An exposed phenylalanine on a β-strand was the only aromatic hydrophobic side chain at the chosen site of the target, a polymer-forming cytoskeletal protein from Planctomycetota. All structures and binding effects described here were computed, and none was measured.

Target sequence: MADPTNQTTVIGPDTRIKGEMSFDNTAQLLGTFEGKISAKGELKVAKGATCAAEVEAGKVTIDGTVNGNMVGRDRVQLSSSAQMRGDLVAAKLVVEEGAVFVGHCTVGPDAAKHAGNKSGSMTESKSGAPSPTTVRPG

Starting 77-residue minibinder: SSERYILRFRADSIIIEFEDGERLEYEFDKANDRLVPRRARSPNYEAVLDNVTREERGGRPRYIFNEGFQVRRRSRQ

Computed backbone of the complex, before any changes:
């Protein structure tokens, strides 16, 4: 309890959001979010919260329910009450007893590095064509 | 890969359940500080979960995956 920053962004339990959210530090979701989350910092999904989103963040801590694909560039933690469904890619995964995950899970520095790079790049290769032979977009 | 499964994390084991009823189970071997297969023989699936450590924080067991974790359909030889 030495750090006062645990109140950076809080989405309350009666709040329901659909859209895209990005933040640099910490956000705590107590309510319902649907869409896409992009963060340099940490997303905390509280117990009782529902996150139905594509998530890419530095760290993710899950106590509630997540439905969607997730990339944790540094770390994902599933607490004992966590329930997650979707594809999970993380550089490091910490899982408490009791957590449940449904989907496909890949952990490792290389997996998270490549997934994060691709997810972080919204534009494909330069010309938008599927291949660099694209110098023939003609 | 697109293989989907259920992961359940228990105090001394990790269970992987597949839609076709197959199941892999890894028990934590405290003497050697690593997960070992207990029911890891599955004709269609295999898992890589070496280098998983287990610790207790505040009296609660948790598993730490630092190197790699992957489950995939086994048929490639």
């Amino acid at each position: 309890m030495a750090d006062p920053t645990n109140q950076t962004t809080v989405i309350g339990p009666d709040t329901r959001i659909k859209g895209e959210m990005s933040f640099d530090n910490t956000a705590q979701l107590l309510g319902t979010f649907e869409g896409k989350i992009s963060a340099k910092g940490e997303l905390k999904v509280a117990k009782g919260a529902t996150c139905a989103a594509e998530v890419e963040a530095g760290k993710v801590t899950i106590d509630g329910t997540v439905n969607g694909n997730m990339v944790g560039r540094d770390r994902v933690q599933l607490s004992s009450s966590a329930q997650m469904r979707g594809d999970l890619v993380a550089a490091k995964l910490v899982v408490e007893e009791g957590a449940v995950f449904v989907g496909h899970c890949t952990v490792g520095p290389d997996a998270a590095k490549h997934a994060g790079n691709k997810s972080g790049s919204m534009t494909e290769s330069k010309s938008g064509a599927p291949s660099p032979t694209t110098v023939r977009p003609g | 890969s697109s293989e989907r499964y259920i992961l359940r994390f228990r105090a001394d084991s990790i269970i992987i359940e597949f839609e076709d009823g197959e199941r892999l189970e890894y028990e934590f071997d405290k003497a050697n500080d690593r997960l070992v297969p207990r029911r890891a023989r599955s004709p269609n699936y295999e898992a890589v979960l070496d280098n998983v450590t287990r610790e207790e924080r505040g009296g609660r067991p948790r598993y730490i995956f630092n190197e790699g974790f992957q489950v995939r359909r086994r048929s490639r030889q």

That phenylalanine was F101. In the starting model, binder residues 5 to 9 paired by backbone hydrogen bonds with target G98 to G103, and binder residues 61 to 65 paired with target L93 to E97. Each mutant carried one swap in the binder and was compared with the parent sequence, the best design up to that point.

S to Y at position 1 replaced a terminal loop residue with no steady target contact. For binding, the swap was predicted to be detrimental. The tyrosine found no lasting partner either, so the contacts did not explain the loss.

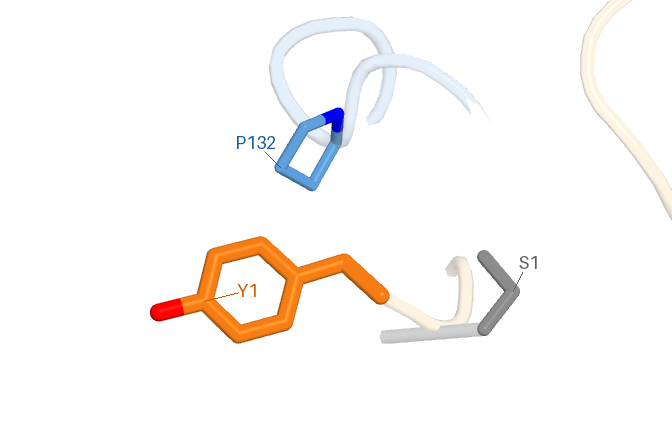
S to Y at position 1 near target P132, with the old binder overlaid on the new pose (old side chain gray, new orange, target residues blue). The close-ups each come from a single predicted structure, whose polar contacts are dashed; the discussion ignores those that don't recur across predictions.

Y to F at position 63 changed a strand residue whose backbone bonded to target V95. Modelled binding resembled that of the parent sequence. The bond persisted, and the hydroxyl seemed dispensable.

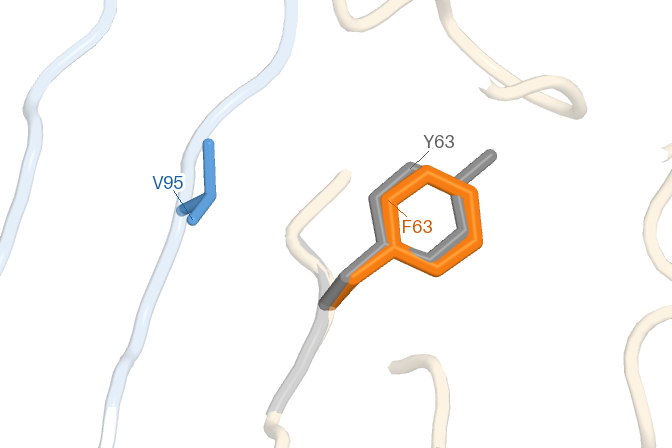
Y to F at position 63, with target V95.

F to Y at position 9 altered a strand residue that rested against target V95 and A99 and shared a backbone bond with G98. The swap appeared to impair predicted binding severely. Tyrosine kept V95 and G98 but lost A99, and new contacts elsewhere did not compensate. Its polar hydroxyl probably suited this nonpolar patch poorly.

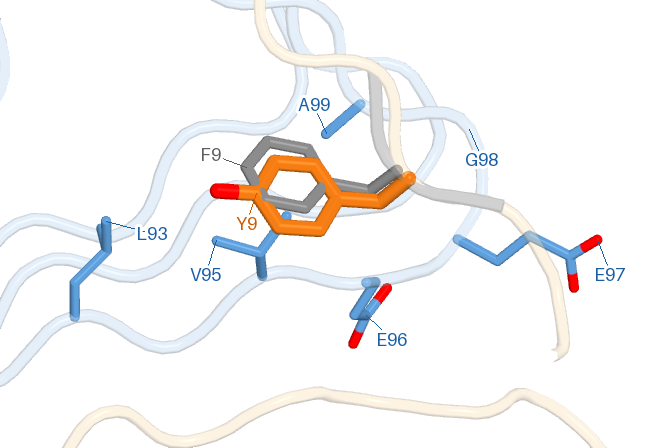
F to Y at position 9, with target L93, V95, G98 and A99.

R to K at position 62 affected a strand residue lying against target V94 and E96, near the like charge of target R75. The computed effect on binding was neutral. Lysine kept the packing and avoided the close approach to R75, which suggested that this repulsion had cost little.

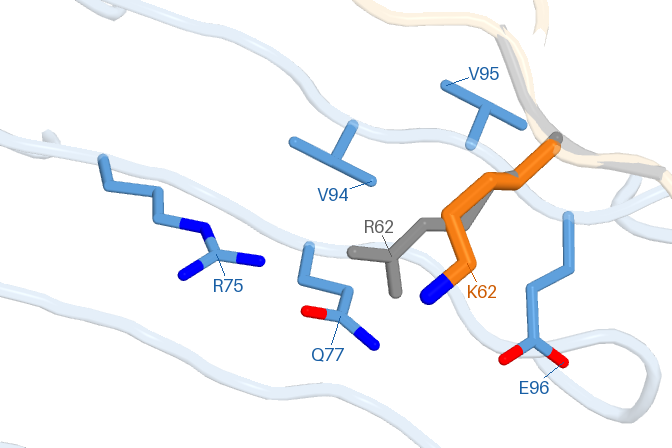
R to K at position 62, with target R75, V94 and E96.

L to Y at position 7 replaced a strand residue that met target F101 through both backbone and side chain. Predicted binding trailed far behind that of the parent sequence. Tyrosine still engaged F101, but binder E3, R4 and Y5 lost polar links to target H104, D87 and C105, respectively. The rigid ring may have displaced the neighboring loop.

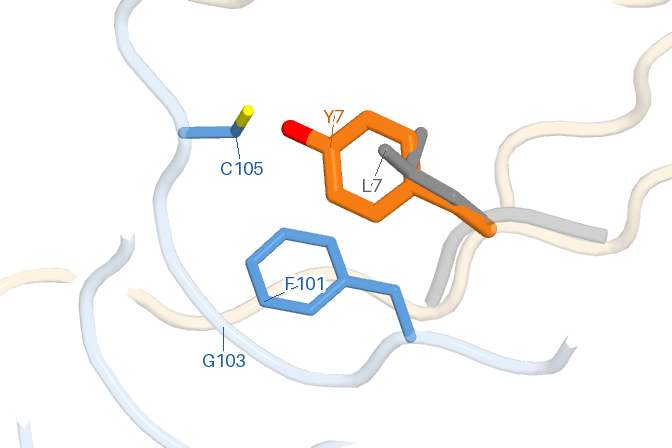
L to Y at position 7, with target F101, G103 and C105.

R to N at position 62 shortened the side chain lying across target V94 and E96. The swap appeared to weaken modelled binding greatly. Asparagine retained only E96, and its poor fit to β-strands may have unsettled the pairing.

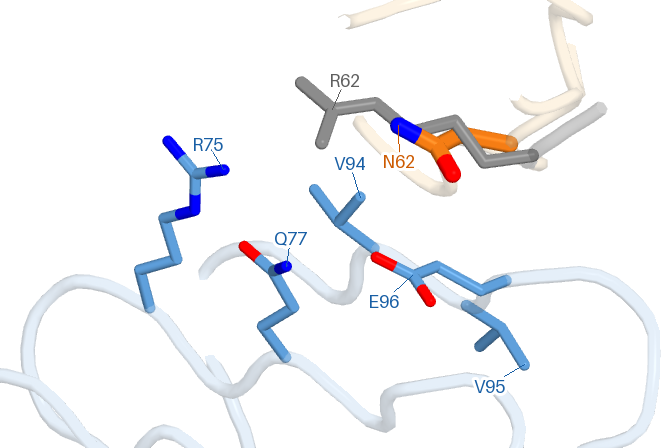
R to N at position 62, with target R75, V94 and E96.

Q to A at position 70 trimmed a strand residue that only grazed target C105. For binding, this was predicted to be neutral. Alanine grazed C105 too, so the amide probably contributed little.

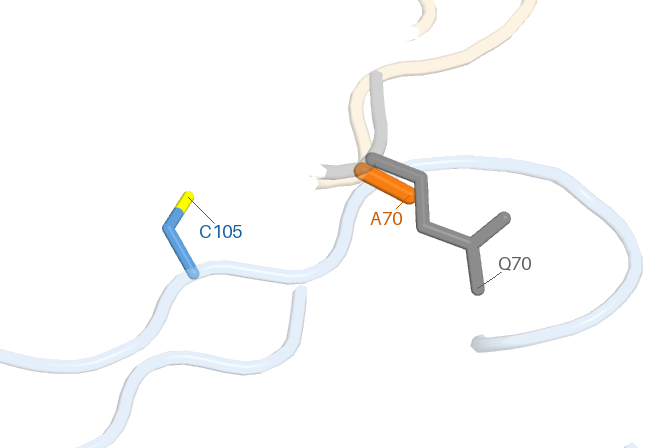
Q to A at position 70 beside target C105, with the old binder overlaid on the new pose.

A to L at position 11 enlarged a loop residue in faint contact with target E97. Computed binding fell below that of the parent sequence. The contact remained faint, so leucine may have added hydrophobic bulk with nowhere to bury it.

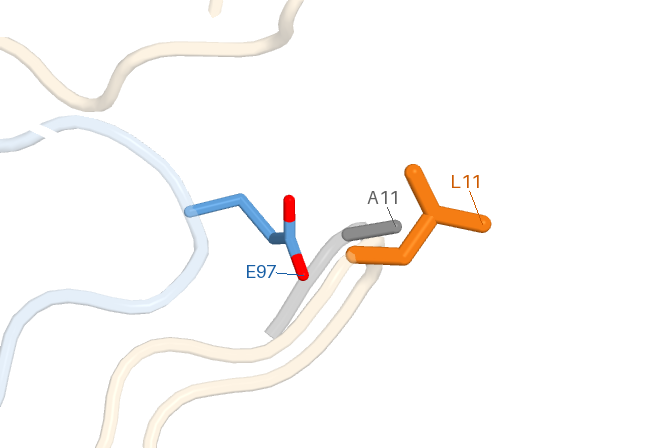
A to L at position 11, with target E97.

R to Q at position 8 removed the charge from a strand residue brushing target A99 and V100. The swap appeared to leave predicted binding essentially unchanged. Glutamine brushed only A99, and the salt bridge from binder R4 to target D87 disappeared without evident cost.

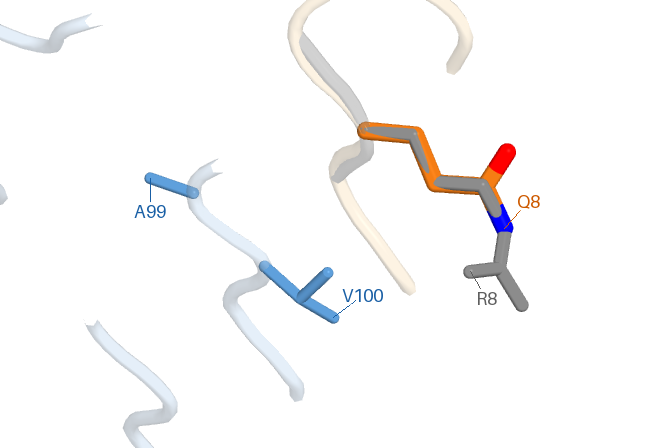
R to Q at position 8, with target A99 and V100.

L to M at position 7 changed the side chain resting on target F101. For binding, the swap was predicted to be beneficial, and this mutant became the parent sequence. Methionine preserved the packing and backbone bond, while binder Y5 also reached F101 and binder R60 met target E96. A flexible, unbranched chain plausibly left room for Y5, whereas the bulkier tyrosine had disturbed it.

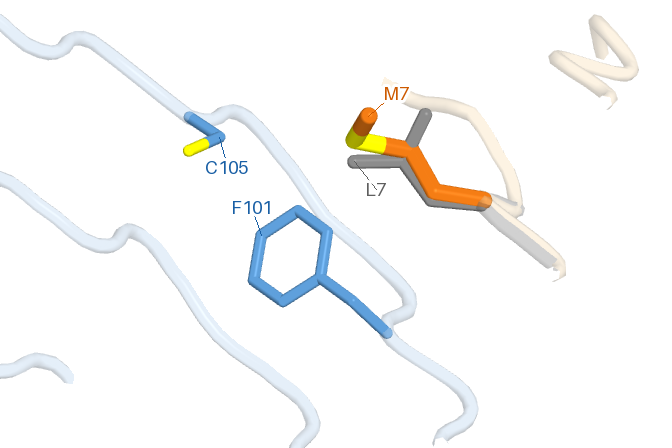
L to M at position 7, with target F101 and C105.

R to F at position 8 put a ring where arginine had skimmed target A99 and V100. Modelled binding was comparable to that of the parent sequence. Phenylalanine settled against V100 without benefit, suggesting, as glutamine had, a tolerant position.

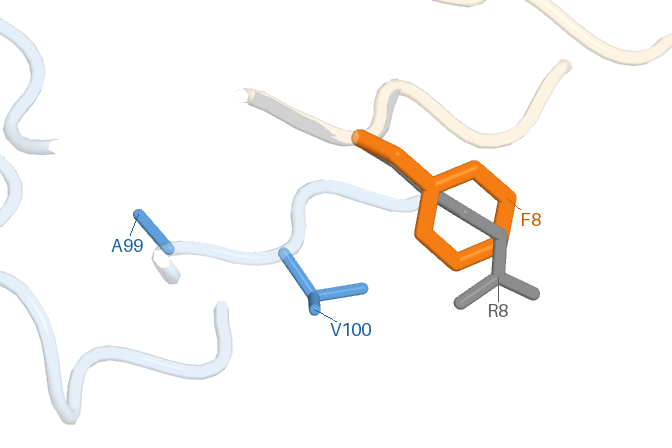
R to F at position 8 beside target A99 and V100, with the old binder overlaid on the new pose.

F to I at position 69 replaced a loop residue that covered target C105 and V107 and bonded to the V107 backbone. The swap appeared to impair predicted binding. Isoleucine touched only V107, the backbone bond passed to binder G68, and binder F65 lost target V95 and V107. The smaller, branched side chain may have supported this hydrophobic cluster less well.

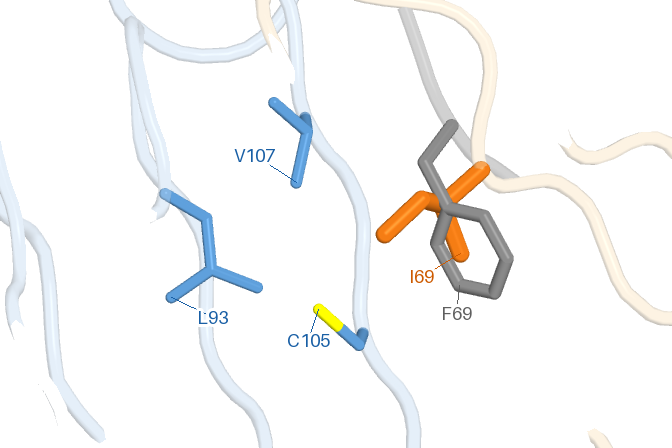
F to I at position 69, with target L93, C105 and V107.

Y to W at position 5 enlarged a loop residue that lay against target F101 and H104 and bonded to the backbones of G103 and C105. The computed effect on binding was strongly detrimental. Tryptophan kept G103 and H104 but lost F101 and C105, probably because it lacked the hydroxyl and fitted the space differently.

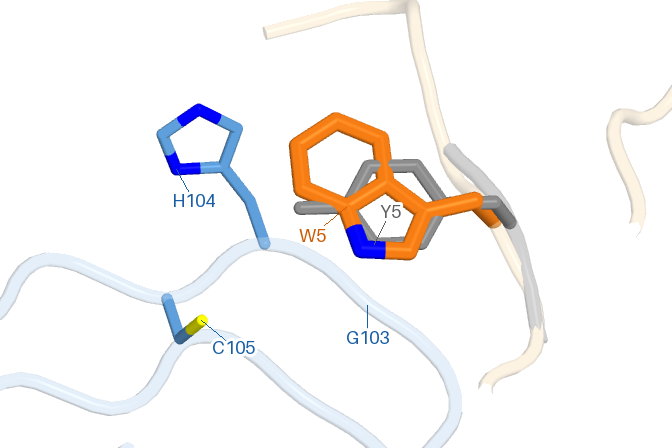
Y to W at position 5, with target G103, H104 and C105.

R to V at position 62 exchanged the long side chain over target V94 and E96 for a short, branched one. Predicted binding surpassed that of the parent sequence, and the swap was carried forward alongside M7. Valine only skimmed V94, V95 and E96, and binder R60 and I64 lost packing, but binder F9 gained a backbone bond to target A99 and binder E67 reached target G108. Strand preference offered a likely explanation, being high for valine, moderate for arginine and lysine, and low for asparagine.

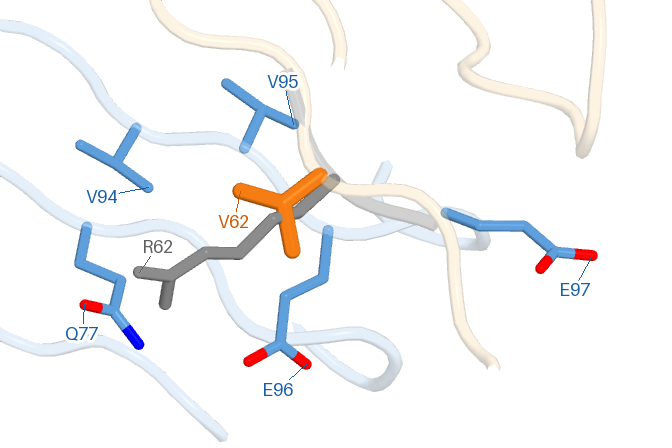
R to V at position 62, with target V94, V95 and E96.

F to I at position 69 was then made in the new parent sequence, where phenylalanine rested on target C105. It again appeared to impair modelled binding. Isoleucine touched both C105 and V107, while binder E67 lost target G108. Lost C105 packing therefore could not explain both results, and the ring's shape may have mattered more.

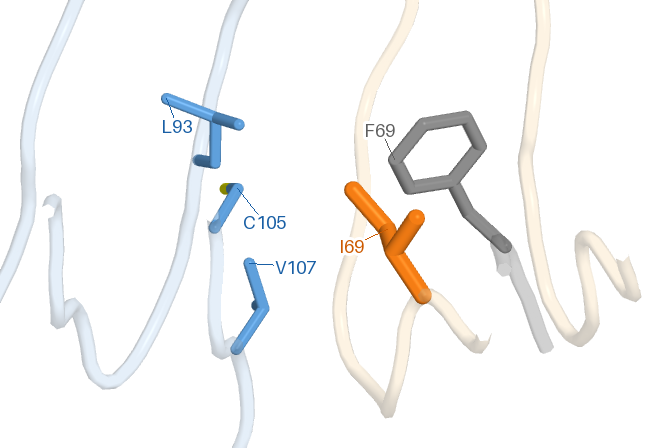
F to I at position 69 in the V62 background, with target L93, C105 and V107.

S to P at position 2 altered a loop residue lying against target H104. For binding, the swap was predicted to be neutral. Proline made no steady contact and binder E67 left target G108, so both contacts seemed expendable.

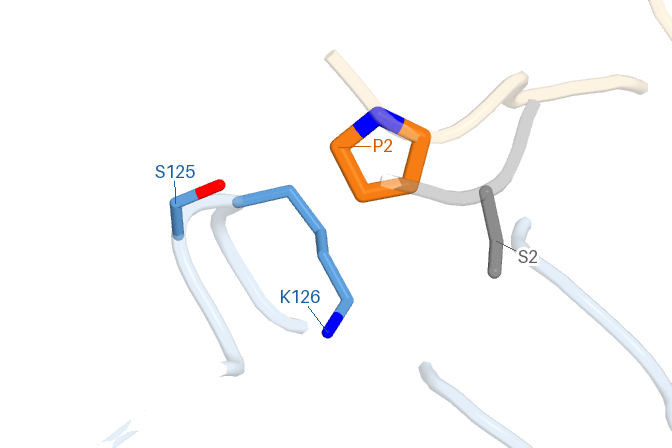
S to P at position 2 near target S125 and K126, with the old binder overlaid on the new pose.

A to G at position 11 removed the methyl group from the residue just reaching target E97. Computed binding trailed that of the parent sequence. The glycine backbone bonded to E97, but binder F9 lost its bond to target A99. Added flexibility may have loosened the end of the strand.

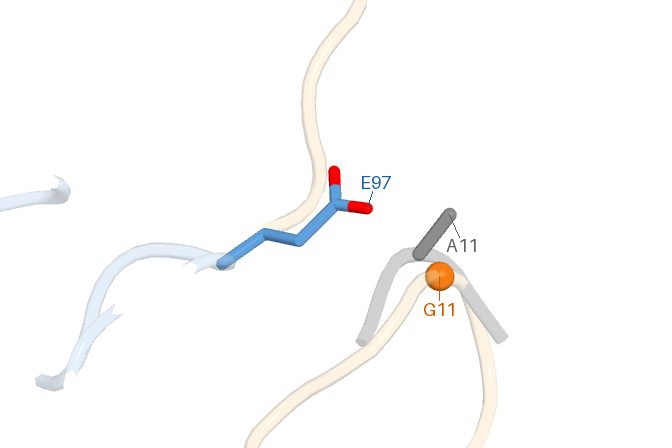
A to G at position 11, with target E97.

The best design overall combined L to M at position 7 with R to V at position 62. It was predicted to bind better than the starting design, with a confidently modelled interface.

Final sequence: SSERYIMRFRADSIIIEFEDGERLEYEFDKANDRLVPRRARSPNYEAVLDNVTREERGGRPVYIFNEGFQVRRRSRQ

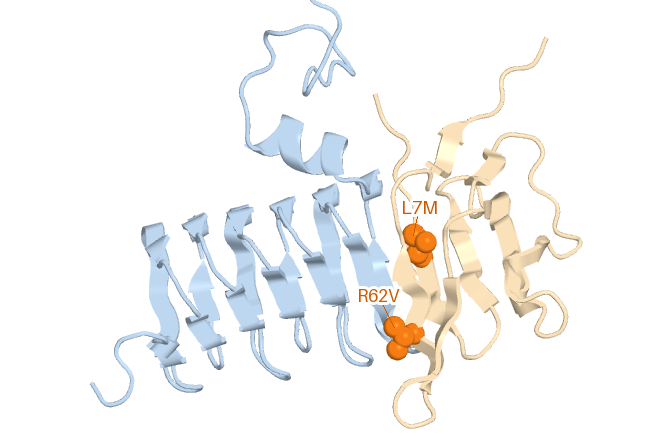
The final complex, with the target pale blue, the binder pale orange and the side chains differing from the start as orange spheres.

The predictions favored a binder that paired backbones with target L93 to E97 and G98 to G103 and covered the nearby nonpolar side chains. On the binder, they favored Y5 and flexible M7 around target F101, F9 against target V95 and A99, and strand-forming valine at position 62. Phenylalanine was preferred to isoleucine at position 69, near target C105, and alanine to leucine or glycine at position 11. Binder F65 covered target L93, V95 and V107 but was never varied. Positions 2, 8, 63 and 70 tolerated the swaps tried. The swaps most strongly disfavored were tryptophan at position 5, tyrosine at 7 or 9, and asparagine at 62, and tyrosine at position 1 was also unfavorable.